The starting design was a 66-residue minibinder set against a DNA-directed RNA polymerase from Paenibacillus, possibly just one domain of it.

Target: MNTRLVHNWLNHLGGYRASRAINERRLTYRMSFIHDAKRPGTRREQERIRHAISRAKEQEMIFQEACARLSVPYREVLNKRYLQDTRGIELDVISDAVDALTCVLQAMEQAGTIQYRIVEGYVIMHRVHQRTA

Starting binder: MEKFDPSTQREIIRYLIRRKRRIERRRRAGGDEEEVEEALEELEDDAFVVADNFDNPEEFLKAIFG

Folding the sequences together gives this model.
Amino acid sequence: MNTRLVHNWLNHLGGYRASRAINERRLTYRMSFIHDAKRPGTRREQERIRHAISRAKEQEMIFQEACARLSVPYREVLNKRYLQDTRGIELDVISDAVDALTCVLQAMEQAGTIQYRIVEGYVIMHRVHQRTA
Amino acid sequence: MEKFDPSTQREIIRYLIRRKRRIERRRRAGGDEEEVEEALEELEDDAFVVADNFDNPEEFLKAIFG
């Protein structure tokens, strides 16, 4: 895992949060009044939506866990840049915070607690579940 | 109807606009018209699913579709 992959992942966090909000509404929204034919009707379709929600939740959970292991200044920069969309932060300040986050994510990967995949140019991170007690 | 917080509203708008632009690029590049139309319909459905959770649904829809 390198800094370029971490930048890619961070740039899509807003997309995961947005898609999660929409998908959660699709599963709970009653469309029987207007567009009954457009709601997710098959078990397979509903399962795909639930998997997408779970994947989006996992991205945010990994981000928060990794940020909790950073010093406060780096955590604040990353939250401002990638969650609050704050403008005007100098590029070298952002770069330093991303480098620090990359070190944390590398340590988590080496410890076997996370892994990543690239799907259609998007970096997706996953928690590694322990298989045996 | 319960409203999304302001940062979520901005993220959804940005996300849907990015999706729309990607679909339009596929159309301009000679993509399959049926697939393009299906993607645009899905985009519209996603927007309508969440419109009432925006502070101003009409402004939200206008930001996405004009």

The binder presented two helices. On the first, Ile12, Tyr15 and Leu16 covered a target patch around Ala18 and Ile22, while Glu11 and Arg14 paired with target Arg17 and Asp85. On the second, Asp46, Val49 and Val50 met target Ile22, Arg25 and Arg26. Binder Phe4, in a loop, rested on target Ala21.

All structures and outcomes here were computed, and remain unverified by measurement. Each step swapped binder residues in the reference, the best design up to that point.

## Step 1: Val49

The model said p.Val49Glu greatly weakened the interface. Valine had lain against target Arg25 and Arg26; glutamate formed a salt bridge with Arg26 but left Arg25. Binder Leu16 and Arg22 also lost their contacts. These arginines apparently offered a better surface for nonpolar packing, along their carbon stems, than for another charge pair.

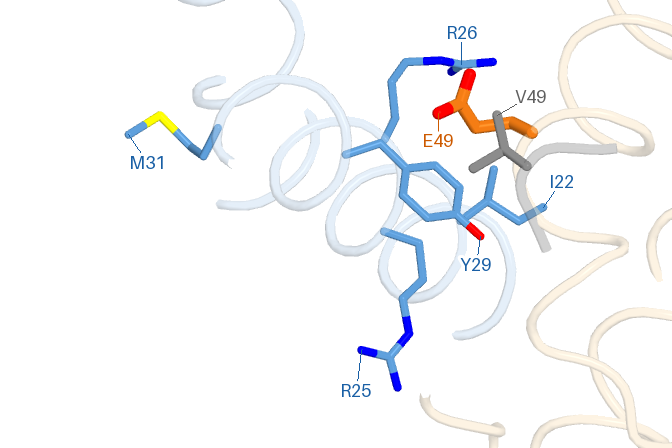
Binder p.Val49Glu near target Arg25 and Arg26, with the old side chain gray, the new one orange and target residues blue. In every panel, a dashed line is a polar contact in that particular model; the description keeps to bonds found in a majority of the models.

## Step 2: Arg22

Carrying p.Arg22Ala, the binder was predicted to bind about as well as the reference. Alanine gave up the hydrogen bond to target Tyr122, which therefore seemed to contribute little. The reference stayed.

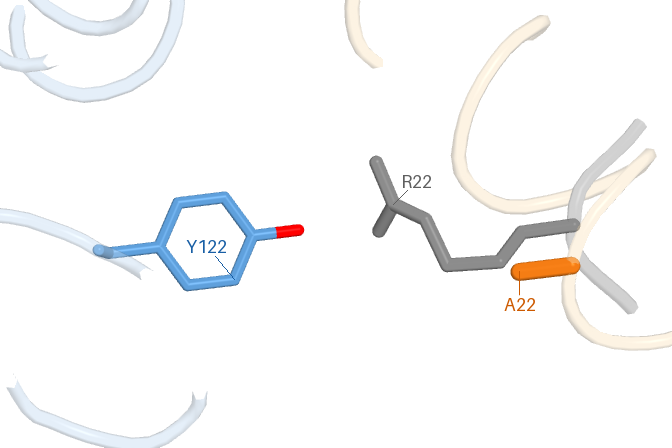
Binder p.Arg22Ala beside target Tyr122.

## Step 3: Asp5 and Val49

With p.Asp5Ser/p.Val49Leu, the predicted verdict was little change. Binder position 5 had no steady contact either way. Leucine kept target Arg25 and Arg26 and reached Tyr29, but binder Ile12 lost target Ile22, and binder Arg19 neared the like-charged Arg26. Neither swap was kept.

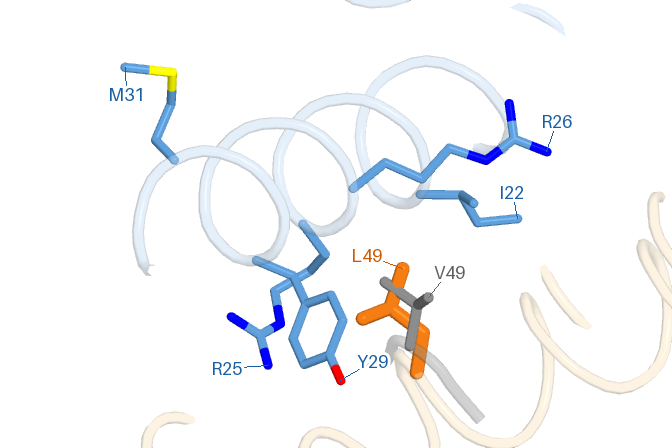
Binder p.Val49Leu among target Arg25, Arg26 and Tyr29.

## Step 4: Glu11

For p.Glu11Gln, predicted affinity improved, and this became the reference. Glutamine traded the salt bridge with target Arg17 for a hydrogen bond and added bonds to the backbone of target Tyr82 and Leu83. Unlike a carboxylate, its amide can donate to backbone carbonyls, which probably explained the gain. Binder Ser7 and Arg10 also engaged target Gln84.

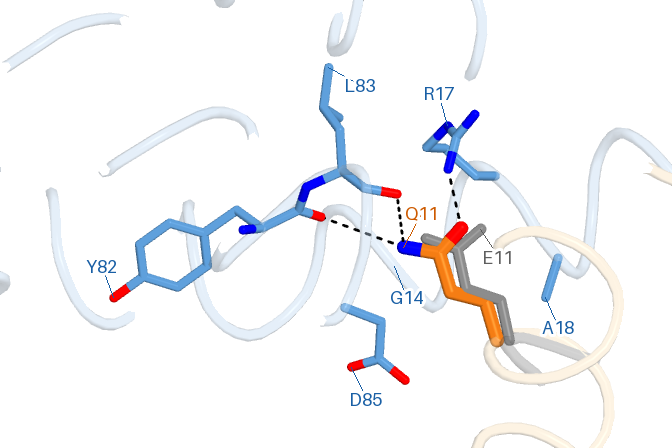
Binder p.Glu11Gln with target Arg17, Tyr82 and Leu83.

## Step 5: Thr8 and Asp52

The model said p.Thr8Leu/p.Asp52Gly strengthened the interface, and both swaps entered the reference. Threonine had only grazed target Arg17 and Ala21, whereas the larger, nonpolar leucine settled against both. Binder Ser7 replaced Gln11 in bonding to the backbone of target Leu83. Position 52 had no steady contact before or after, so leucine was the likelier cause, though it was not tested alone.

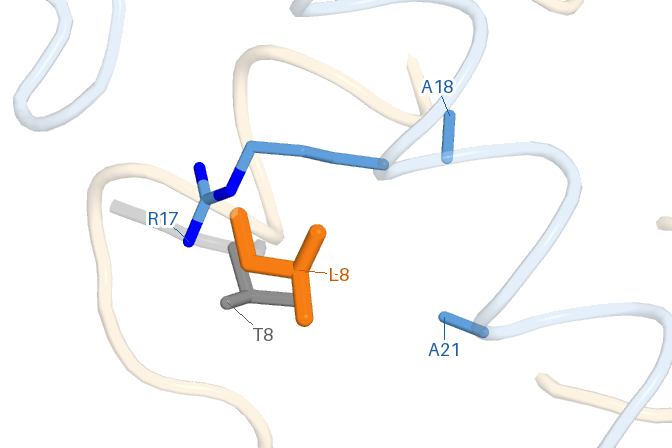
Binder p.Thr8Leu by target Arg17 and Ala21.

## Step 6: Leu16

Carrying p.Leu16Asp, the binder was expected to bind far more weakly than the reference. Leucine had covered target Ile22; with aspartate, the model could not place the binder reliably. Burying a charge against a hydrophobic side chain is costly, and was the likely trouble.

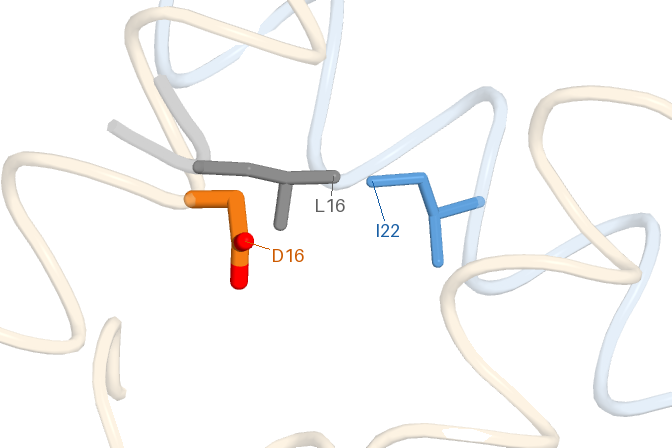
Binder p.Leu16Asp near target Ile22.

## Step 7: Phe4 and Arg14

With p.Phe4Gly/p.Arg14Lys, the predicted verdict was severe impairment. Lysine preserved the salt bridge to target Asp85, but glycine left target Ala21 without the phenyl ring, and binder Ser7 and Leu16 lost contacts too. Suspicion fell on the missing ring, although this pair could not separate the causes.

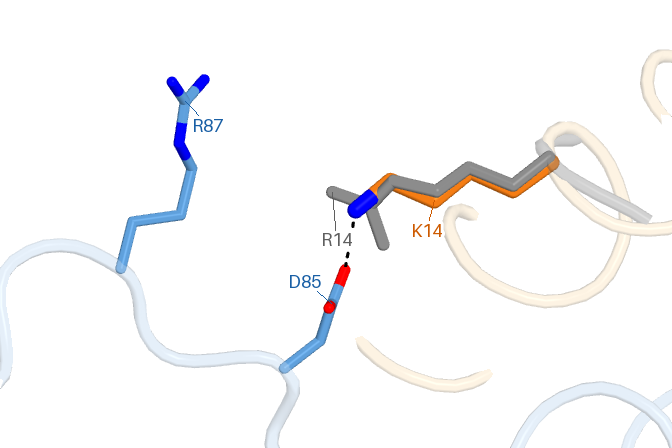
Binder p.Arg14Lys near target Asp85 and Arg87.

## Step 8: Met1

For p.Met1Leu, predicted affinity held steady. Both side chains merely brushed target Arg25, so there seemed little to gain or lose at this end of the binder. The reference stayed.

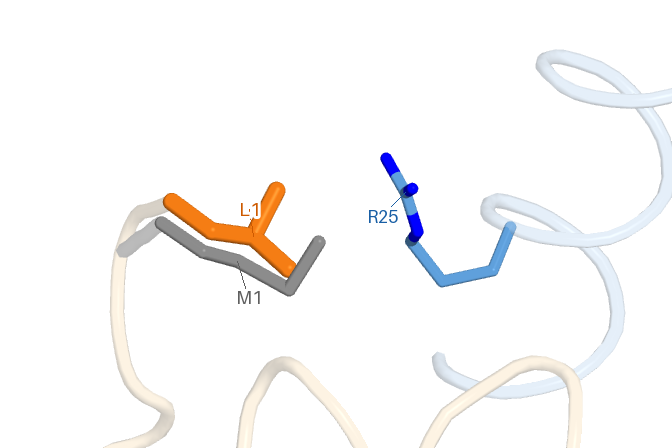
Binder p.Met1Leu beside target Arg25.

## Step 9: Val49

The model said p.Val49Tyr left the interface about as strong, and it was not kept. Like leucine, tyrosine retained target Arg25 and Arg26 and added Tyr29. Elsewhere, binder Asp5 paired with target Arg17, while binder Leu8 left target Ala21. Position 49 evidently had room for bulk without rewarding it.

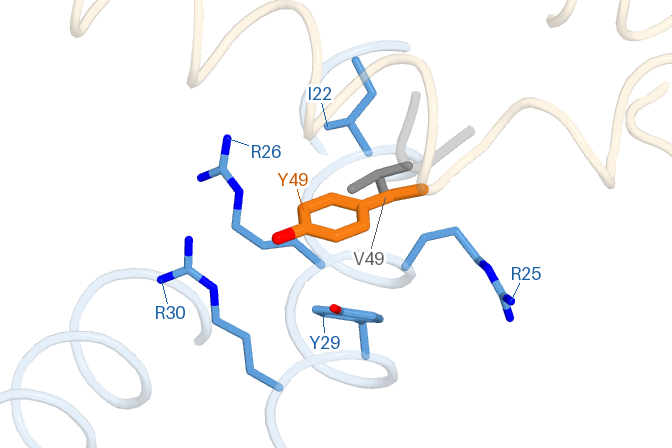
Binder p.Val49Tyr among target Arg25, Arg26 and Tyr29.

## Step 10: Glu42 and Val50

Carrying p.Glu42Pro/p.Val50Leu, the binder formed a far weaker predicted interaction than the reference. Proline lost only a faint contact with target Arg26, and leucine still met target Ile22 and Arg25. However, binder Leu8 slipped off target Ala21, and Val49 off Arg26. Proline may have distorted the second helix, or leucine crowded the site; neither was isolated.

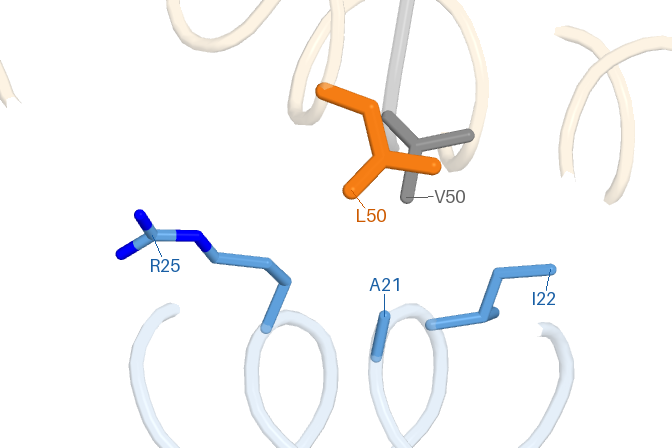
Binder p.Val50Leu by target Ile22 and Arg25.

## Step 11: Phe4

With p.Phe4Ala, the predicted verdict was a large loss of binding. Alanine no longer reached target Ala21, and binder Leu8, Leu16 and Val50 each lost a packing contact. The ring seemed to brace the wider interface, and its removal could by itself have accounted for step 7.

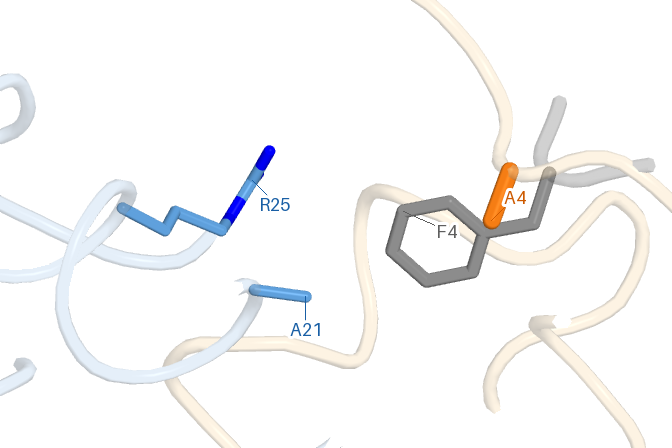
Binder p.Phe4Ala near target Ala21 and Arg25.

## Step 12: Leu8 and Ile12

For p.Leu8Phe/p.Ile12Phe, predicted affinity declined. The rings kept the old contacts and added target Ala18 and Ile22, respectively. Yet binder Ser7 and Arg10 lost their polar links to target Leu83, Gln84 and Asp85. The combined bulk may have levered the first helix away from that stretch.

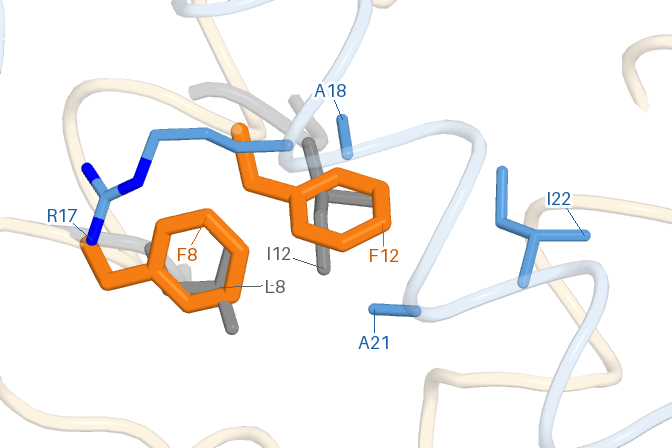
Binder p.Leu8Phe/p.Ile12Phe over target Arg17, Ala18, Ala21 and Ile22.

## Step 13: Arg22

The model said p.Arg22Asn left binding essentially intact. The shorter asparagine did not hold the hydrogen bond to target Tyr122, which again appeared dispensable. The reference stayed.

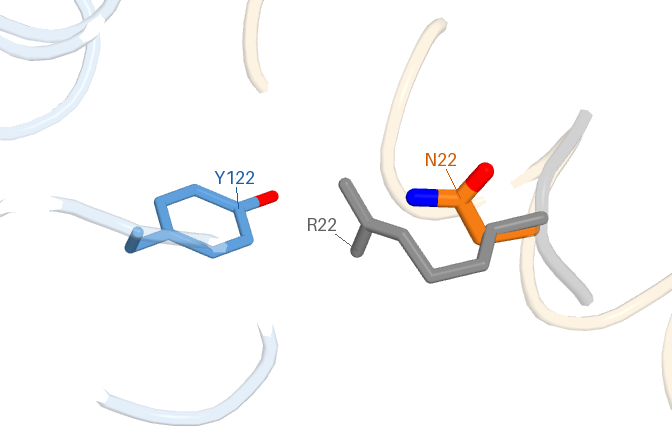
Binder p.Arg22Asn beside target Tyr122.

## Step 14: Ile12 and Val49

Carrying p.Ile12Val/p.Val49Leu, the binder roughly matched the reference in predicted binding. Valine still covered target Ala18, suggesting that a compact nonpolar side chain sufficed there. Leucine again added target Tyr29, with binder Arg19 unfavorably near target Arg26. Neither swap was kept.

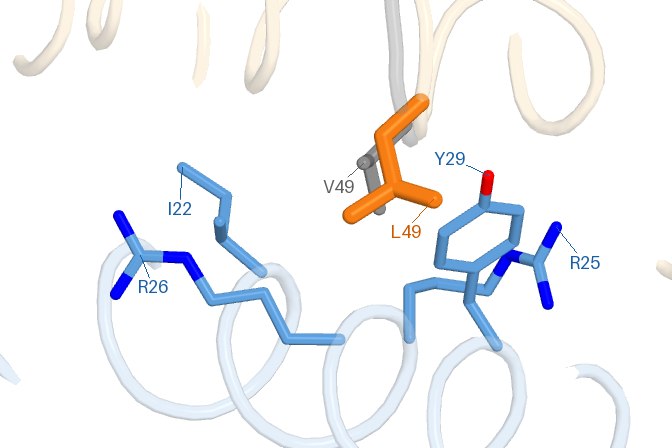
Binder p.Val49Leu with target Arg25, Arg26 and Tyr29.

## Step 15: Met1 and Val49

With p.Met1Leu/p.Val49Leu, the predicted verdict was no real change, and the reference stayed. Binder position 1 still only skimmed target Arg25. Leu49 reached target Tyr29, this time without the Arg19 repulsion, so that extra packing seemed worth little in itself.

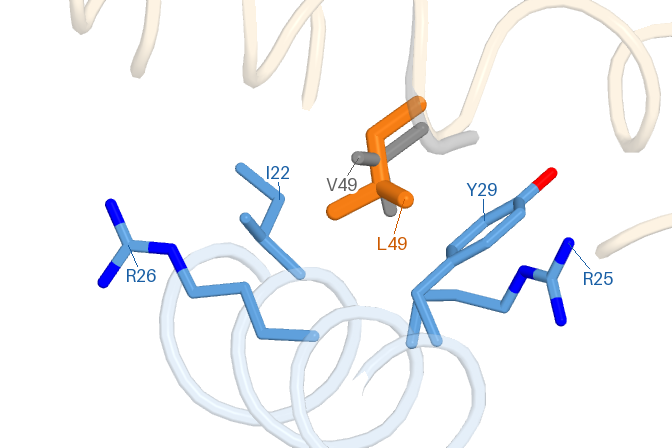
Binder p.Val49Leu near target Ile22, Arg25, Arg26 and Tyr29.

## Step 16: Ile12

For p.Ile12Pro, predicted affinity fell sharply. Isoleucine had sat on target Ala18, but the variant yielded no trustworthy binding arrangement. Proline cannot donate a backbone hydrogen bond, and probably disrupted the helix bearing most of the contacts.

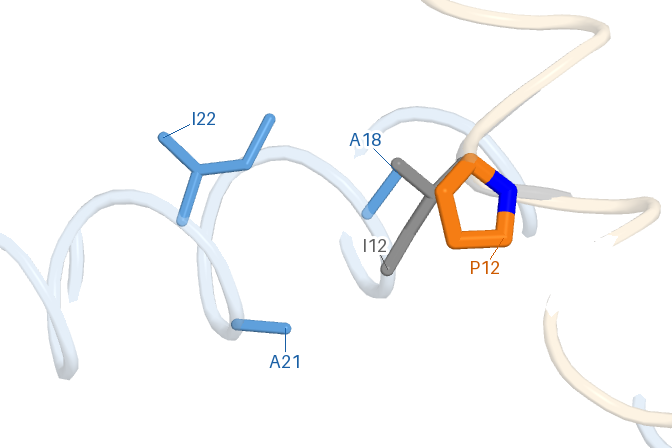
Binder p.Ile12Pro, laid onto the earlier design's pose, near target Ala18, Ala21 and Ile22.

## Step 17: Phe4

The model said p.Phe4Tyr left the interface comparably strong, and it was not kept. Tyrosine stayed on target Ala21, although binder Leu8 lost its contact there. Set beside glycine and alanine, this suggested that the ring mattered and a hydroxyl was tolerated.

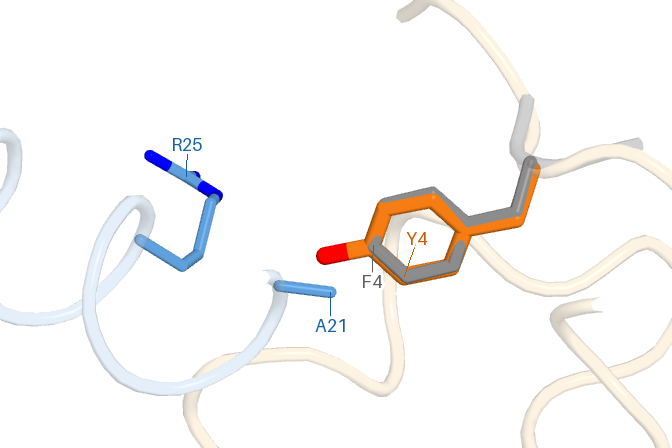
Binder p.Phe4Tyr by target Ala21 and Arg25.

## Step 18: Gln11 and Arg14

Carrying p.Gln11Ser/p.Arg14Val, the binder was predicted to bind more weakly than the reference. Serine still touched target Gly14 but lacked glutamine's hydrogen bonds to target Arg17 and Tyr82. Valine shed the repulsion from target Arg87, but also the salt bridge to Asp85. Either shortening could have contributed.

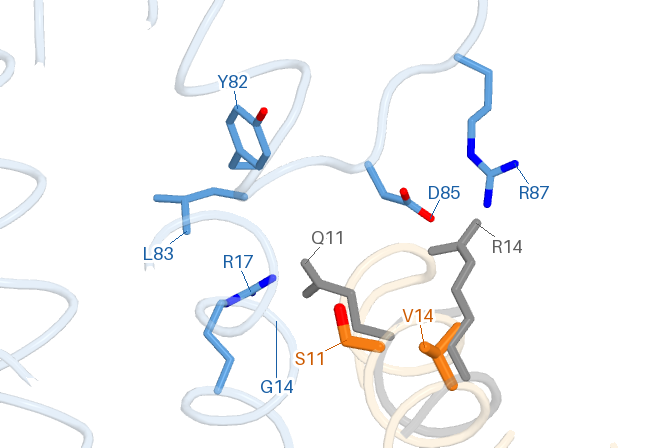
Binder p.Gln11Ser/p.Arg14Val near target Arg17, Tyr82, Asp85 and Arg87.

## What the target wanted

The best design came from step 5 and carried p.Thr8Leu/p.Glu11Gln/p.Asp52Gly. Its interface was confidently modelled, and its predicted binding far exceeded the start's.

Final binder: MEKFDPSLQRQIIRYLIRRKRRIERRRRAGGDEEEVEEALEELEDDAFVVAGNFDNPEEFLKAIFG

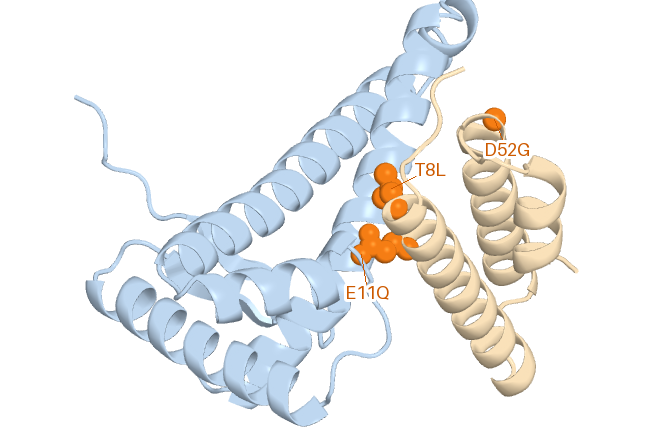
The final complex, with the target pale blue, the binder pale orange and side chains differing from the start as orange spheres.

The predictions favored nonpolar cover for target Ala18, Ala21 and Ile22: an aromatic ring at binder position 4, leucine at 8 and 16, and isoleucine or valine at 12. Binder Tyr15 and Asp46 also lay on this face but were never varied, and Val50 was changed only alongside another swap.

Beside that patch, they favored polar side chains reaching target Arg17 and residues 82 to 85, notably glutamine at binder position 11, accompanied by Ser7, Arg10 and Arg14. Position 49 accepted valine, leucine or tyrosine against target Arg25 and Arg26, while positions 1 and 22 mattered little.

They disfavored acids at binder positions 16 and 49, small residues at 4, paired rings at 8 and 12, shortening 11 and 14 together, and proline in the contact helices, most clearly at 12.